# Side-chain edits in a minibinder against N-(5'-phosphoribosyl)anthranilate isomerase

The target is N-(5'-phosphoribosyl)anthranilate isomerase from Lactobacillaceae.

Target sequence: MVKIKICGITDLKEAEIINQTKPDYFGLVFASGSHLVDIDTASKIRQAVDDDIPAVGVFVNAEFAFIKQLVDAKIIQVAQLHGSENAEDIKRIQKELNIPVIDVINEDKLYRNSEAEYLMVDARTSTVTKNQLNEVNSNLFVAGGINPKNAQKIIDETKPFAIDVSRGVEVDGKKNIELVKAIVAVVHNN

Starting binder sequence: MRRLMSRRDYGRAHDAFQEGLRRARLRAERRGSPALFTRLSARLFAAFARVSARWRDSRRRAQ

Co-folded model of the target and the binder:
Amino acid sequence: MVKIKICGITDLKEAEIINQTKPDYFGLVFASGSHLVDIDTASKIRQAVDDDIPAVGVFVNAEFAFIKQLVDAKIIQVAQLHGSENAEDIKRIQKELNIPVIDVINEDKLYRNSEAEYLMVDARTSTVTKNQLNEVNSNLFVAGGINPKNAQKIIDETKPFAIDVSRGVEVDGKKNIELVKAIVAVVHNN
Amino acid sequence: MRRLMSRRDYGRAHDAFQEGLRRARLRAERRGSPALFTRLSARLFAAFARVSARWRDSRRRAQ
């Protein structure tokens, strides 16, 4: 069954949407942008969301000490690295903090020497070929402009481990429960 | 202070906090002093916690 991550949760109303719709992951963003949350709000969201649903912390070149604080506080269970983090950064997080890393790649780097448990590509801008995707799809997240209308096509083309969705299920910058229900239903039918 | 803190204001504070942690790490590395990093980072986390509290309060009052 294909997994789904709903990213960019910013308040308790959206936490309740996660509890009602039961995605496989939800995302908390700790990088500048429209979804950035503070640690205390992130902690309250973590506490409100069902413990069975892992929280993915999203970072862009964050310091290890900051990521460690969030892991130690049990706010996040997965780290997504969306910047220029290197193989040693990934190795340190996975081994010292004992959580999986999702390494976001923007180029043809499927063979880069890293120990990341998961990779993520942007379906809109990835240069990754279909053959290379088929070789890594068991640990592949696909992101980028995904919504309830296009999710099935992207799944069929990439056969991923998971898809990652954020703005494609929002209305006026907030998660919309009907859109989240719709995309979770599409993804979980695969 | 009566001015509400925006998400953009918080984003700038977050970036400054990360840069502060980076500089503290590099300084501690140059001196071979993990204890220096522990002290500097504790102060940075404490300061950032106050900023985060102000952002949270601004969001609450804006609702």

Every statement about binding is a prediction drawn from a modelled interface, so structures and outcomes alike are computed rather than measured.

## Round 1: p.Tyr10Lys, p.Asp15His, p.Leu21Asn

With p.Tyr10Lys, p.Asp15His and p.Leu21Asn in its first helix, the binder is predicted to bind far worse than the starting design, which remains the reference. Originally, Tyr10 lies against target Leu36 and Asp38, Asp15 hydrogen-bonds to target Ser32, and Leu21 rests on target Glu63. The variant cannot be placed reliably, and the loss cannot be assigned to one edit.

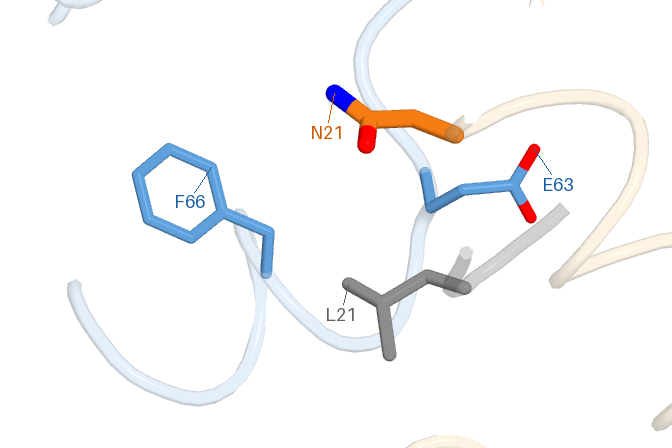
The p.Leu21Asn edit is overlaid on the reference pose, with the old side chain gray, the new one orange, and target Glu63 and Phe66 blue. Only one of the repeated predictions is pictured each time, with dashes for its possible hydrogen bonds; only those that persist from model to model count as bonds in the text.

## Round 2: p.Arg7Ile, p.Leu21Arg, p.Arg56Tyr

Combining p.Arg7Ile, p.Leu21Arg and p.Arg56Tyr greatly reduces predicted binding. In the reference, Arg7 hydrogen-bonds to the target backbone at Ser34 and Leu36, while Arg56, in the second helix, forms a salt bridge with target Asp40. Isoleucine has no side-chain donor and tyrosine no positive charge, so either could contribute, as could losing Leu21. The new contacts are uncertain, and the edits are dropped.

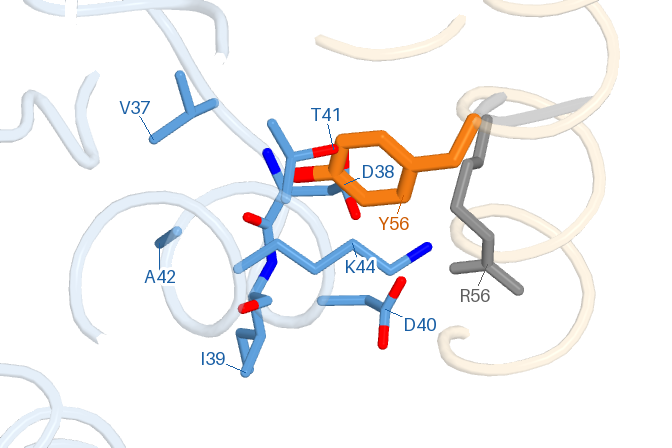
The p.Arg56Tyr edit is overlaid on the reference pose near target Asp38, Asp40 and Thr41.

## Round 3: p.Arg22Lys

The first-helix variant p.Arg22Lys is predicted to bind far worse and is discarded. Arg22 lies against target Glu63, whereas the lysine variant has no dependable placement. Since both residues are positive, the reach or flat guanidinium group of arginine may matter beyond its charge.

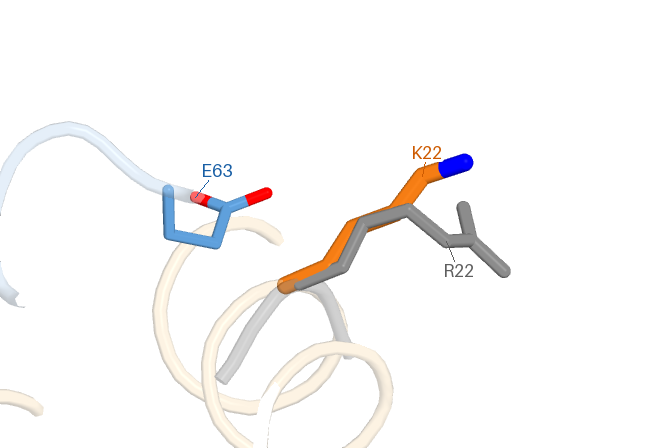
The p.Arg22Lys edit is shown beside target Glu63.

## Round 4: p.Arg25Ser

Predicted binding is reduced by p.Arg25Ser, and the reference stands. Arg25, further along the first helix, forms a salt bridge with target Glu63. Short, neutral serine cannot supply that pairing, which plausibly explains the loss, although the variant's position is uncertain.

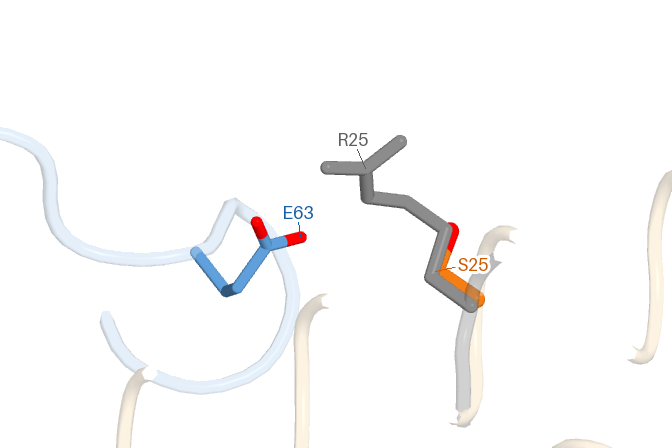
The p.Arg25Ser edit is shown with target Glu63.

## Round 5: p.Phe45Gln

With p.Phe45Gln in the second helix, the binder is predicted to bind worse, so phenylalanine stays. Its ring sits against target Phe66 and Gln69. No trustworthy arrangement emerges for the variant, but a flexible, polar amide probably covers the target's aromatic ring less well.

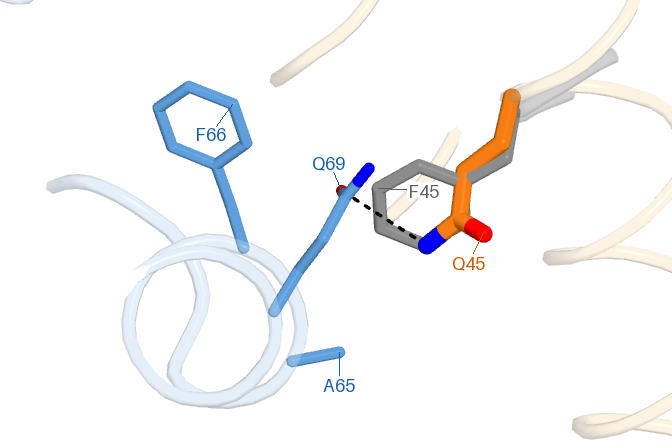
The p.Phe45Gln edit is shown with target Ala65, Phe66 and Gln69.

## Round 6: p.Tyr10Lys, p.Phe17Trp, p.Trp55Gln

Together, p.Tyr10Lys, p.Phe17Trp and p.Trp55Gln reduce predicted binding, and none is kept. In the reference, Tyr10 meets target Leu36 and Asp38, Phe17 meets target Phe66, and Trp55 reaches target Asp38 from the second helix. Removing two aromatic side chains and enlarging another may spoil the fit, but the new geometry is unresolved and the effects are inseparable.

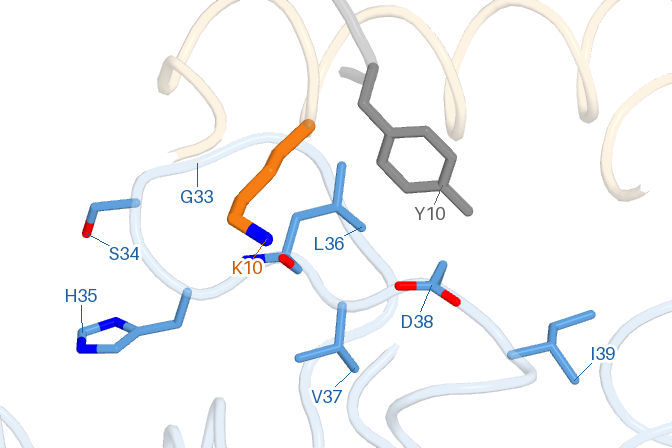
The p.Tyr10Lys edit is overlaid on the reference pose near target Leu36 and Asp38.

## Round 7: p.Gly11Thr

After p.Gly11Thr, predicted binding is greatly reduced, and glycine is retained. The backbone of Gly11, in the first helix, hydrogen-bonds to Ser32 in a target loop. Such a close approach may leave no room for branched threonine, though the variant is too uncertainly placed to show a clash.

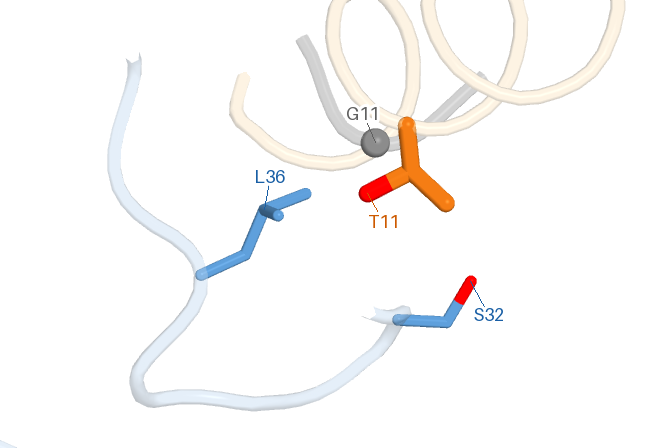
The p.Gly11Thr edit is shown with target Ser32 and Leu36.

## Round 8: p.Leu21His, p.Ser52Lys, p.Arg59Glu

The variant carrying p.Leu21His, p.Ser52Lys and p.Arg59Glu is predicted to bind far worse and is set aside. In the reference, Leu21 touches target Glu63 and Ser52 touches target Asp38, while Arg59 forms a salt bridge with that aspartate and a hydrogen bond with target Thr41. Glutamate might repel this acidic patch and lysine might crowd it, but without a reliable complex the cause remains open.

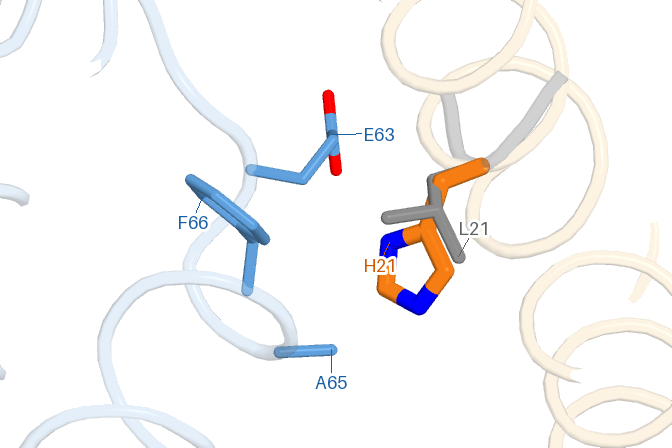
The p.Leu21His edit is overlaid on the reference pose near target Glu63, Ala65 and Phe66.

## Round 9: p.Gly11Leu

The p.Gly11Leu edit sharply reduces predicted binding and is not adopted. The model cannot say whether the backbone hydrogen bond to target Ser32 survives. Since polar threonine and nonpolar leucine both fare badly here, bulk is a likelier cause than polarity.

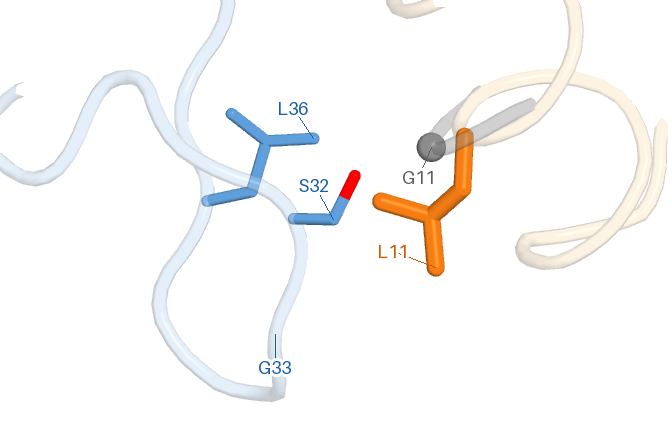
The p.Gly11Leu edit is shown with target Ser32, Gly33 and Leu36.

## Round 10: p.Phe17Met

With p.Phe17Met, the binder is predicted to bind far worse, leaving the starting design as the reference. Phe17 contacts target Phe66 from the first helix, while the methionine variant finds no well-defined position. Methionine is also hydrophobic, which suggests that the shape and rigidity of the phenyl ring matter.

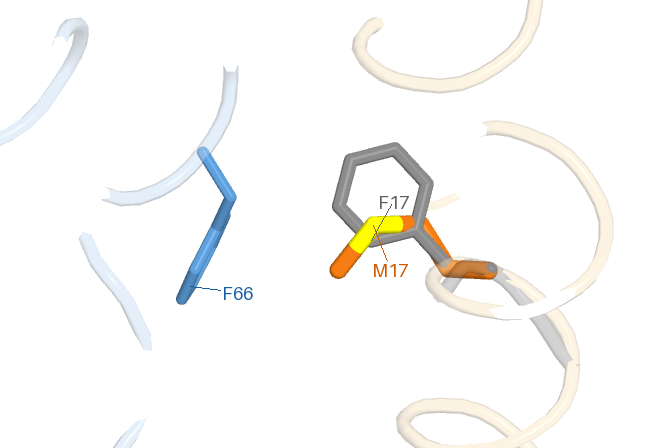
The p.Phe17Met edit is shown beside target Phe66.

## Round 11: p.Arg59Leu

With p.Arg59Leu, predicted binding is greatly improved, and this variant becomes the reference. Arg59, late in the second helix, forms a salt bridge with target Asp38 and a hydrogen bond with target Thr41, whereas leucine makes no lasting target contact. The contacts therefore do not explain the gain. Leucine may stabilize the helix or ease crowding among nearby binder arginines, but this is conjecture.

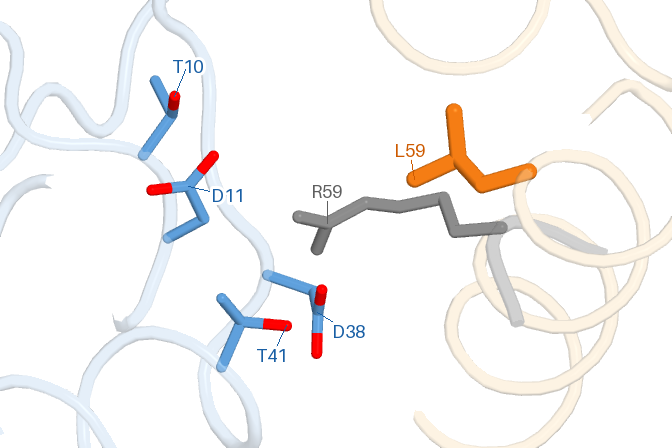
The p.Arg59Leu edit is shown with target Thr10, Asp11, Asp38 and Thr41.

## Round 12: p.Ser52Gly

Adding p.Ser52Gly improves predicted binding, and the edit joins p.Arg59Leu in the reference. Ser52, in the second helix, rests against target Asp38, which glycine only grazes. Removing the side chain may let neighbouring binder residues settle around the aspartate, outweighing the usual cost of glycine in a helix.

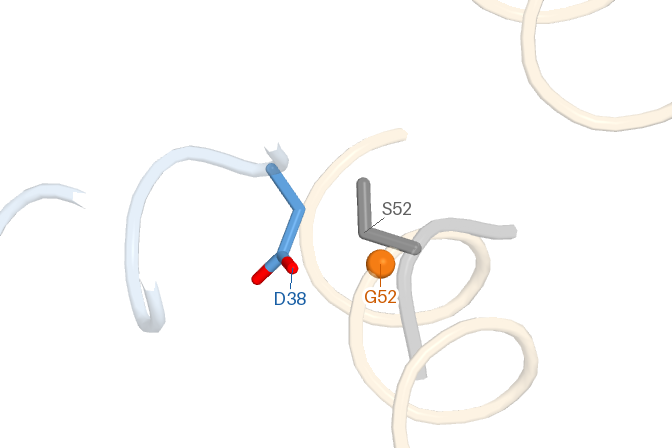
The p.Ser52Gly edit is shown beside target Asp38.

## Round 13: p.Arg7Met, p.Gly52Tyr, p.Trp55Tyr

A design with p.Arg7Met, p.Gly52Tyr and p.Trp55Tyr is predicted to bind far worse than the reference, which is kept. Methionine cannot reproduce the hydrogen bonds from Arg7 to the target backbone at Ser34 and Leu36. Beside target Asp38, one tyrosine adds bulk at binder position 52 and the other replaces the broader ring of Trp55. Any of these could matter, and the variant's placement is unreliable.

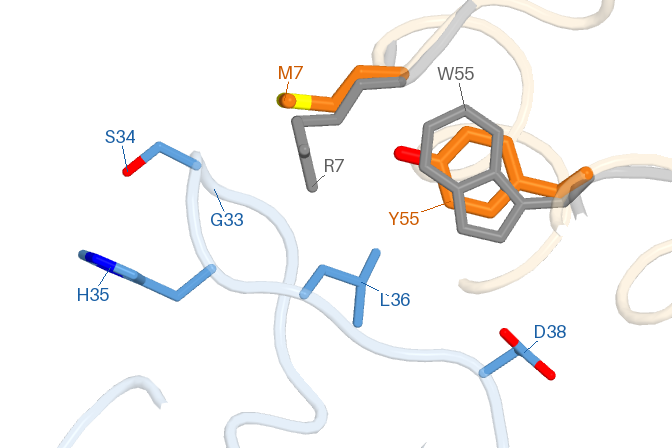
The p.Arg7Met and p.Trp55Tyr edits are overlaid on the reference pose near target Ser34, Leu36 and Asp38.

## Round 14: p.Arg25His

Predicted binding is greatly reduced with p.Arg25His, so arginine stays. The salt bridge to target Glu63 disappears and histidine makes no persistent target contact, while a new contact between binder Phe48 and target Ile39 does not compensate. Together with the serine result, this suggests that position 25 needs a long, positive side chain.

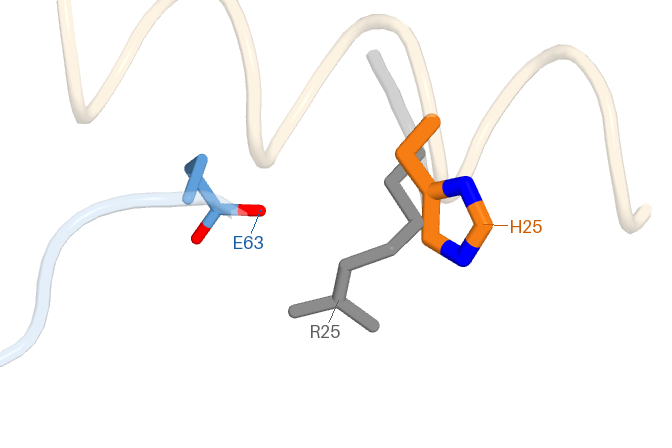
The p.Arg25His edit is shown with target Glu63.

## Round 15: p.Arg3Pro, p.Thr38Glu, p.Ala42Asp

A design with p.Arg3Pro, p.Thr38Glu and p.Ala42Asp is predicted to bind better and becomes the reference. Binder position 3 lies in a loop and positions 38 and 42 in the second helix, and none steadily touches the target before or after. Elsewhere, binder Leu21 gains contact with target Phe66. The benefit may thus be indirect, and no single edit can be credited.

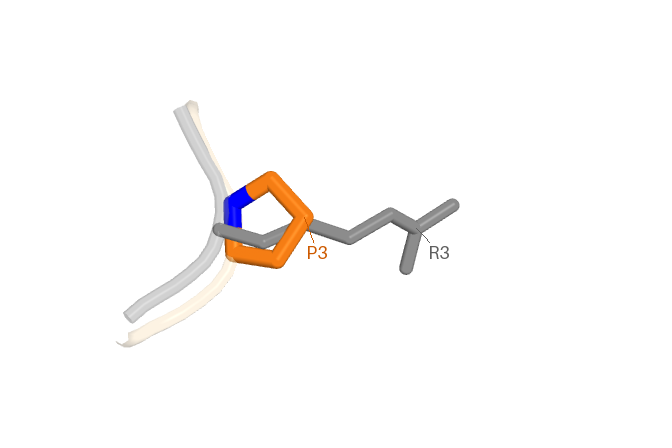
The p.Arg3Pro edit is shown with no target residue close enough to draw.

## Round 16: p.Asp57Glu

The p.Asp57Glu edit leaves predicted binding essentially unchanged and is not carried forward. Neither residue engages the target consistently from this second-helix position, so lengthening the side chain while keeping its charge probably alters little.

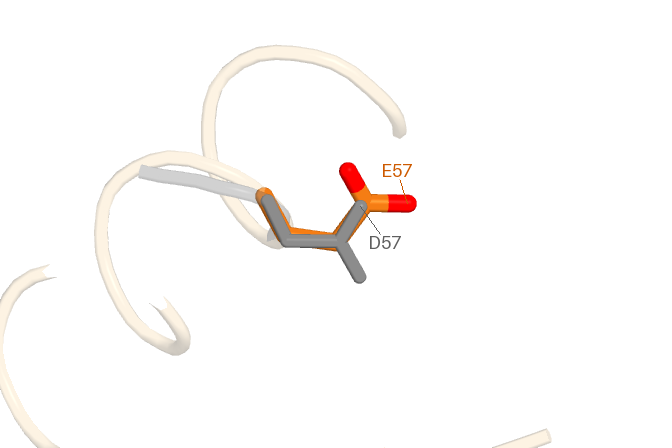
The p.Asp57Glu edit is shown with no target residue within drawing range.

## The resulting design and the target's preferences

The best design comes from round 15. It carries p.Arg3Pro, p.Thr38Glu, p.Ala42Asp, p.Ser52Gly and p.Arg59Leu, has a confidently modelled interface, and is predicted to bind far better than the start.

Final binder sequence: MRPLMSRRDYGRAHDAFQEGLRRARLRAERRGSPALFERLSDRLFAAFARVGARWRDSLRRAQ

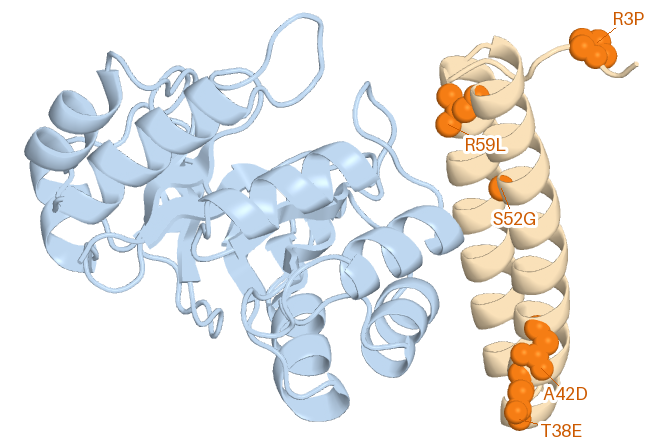
The final complex shows the target in pale blue and the binder in pale orange, with side chains that differ from the start as orange spheres.

The predictions favor preserving the binding face of the first helix. Against the target loop from Phe30 to Asp38, the binder presents Arg7, Tyr10, Gly11, His14 and Asp15. The case for a minimal residue at position 11 is clearest, since Arg7, Tyr10 and Asp15 change only in combinations and His14 is untested. Around target Phe66, phenyl rings are favored at binder positions 17 and 45, and beside target Glu63, arginines at 22 and 25. Binder Gln18 and Leu21 touch both target residues, though neither is tested alone.

At target Asp38 and Asp40, binder Arg56 forms salt bridges with both carboxylates in the final model, and binder Trp55 lies against the former. Nearby, the predictions favor glycine at binder position 52 and leucine at 59, so not every modelled salt bridge is worth keeping. They disfavor bulk at binder position 11, loss of the rings at 17 and 45, and shorter substitutes for Arg22 and Arg25, including charge-preserving lysine at 22.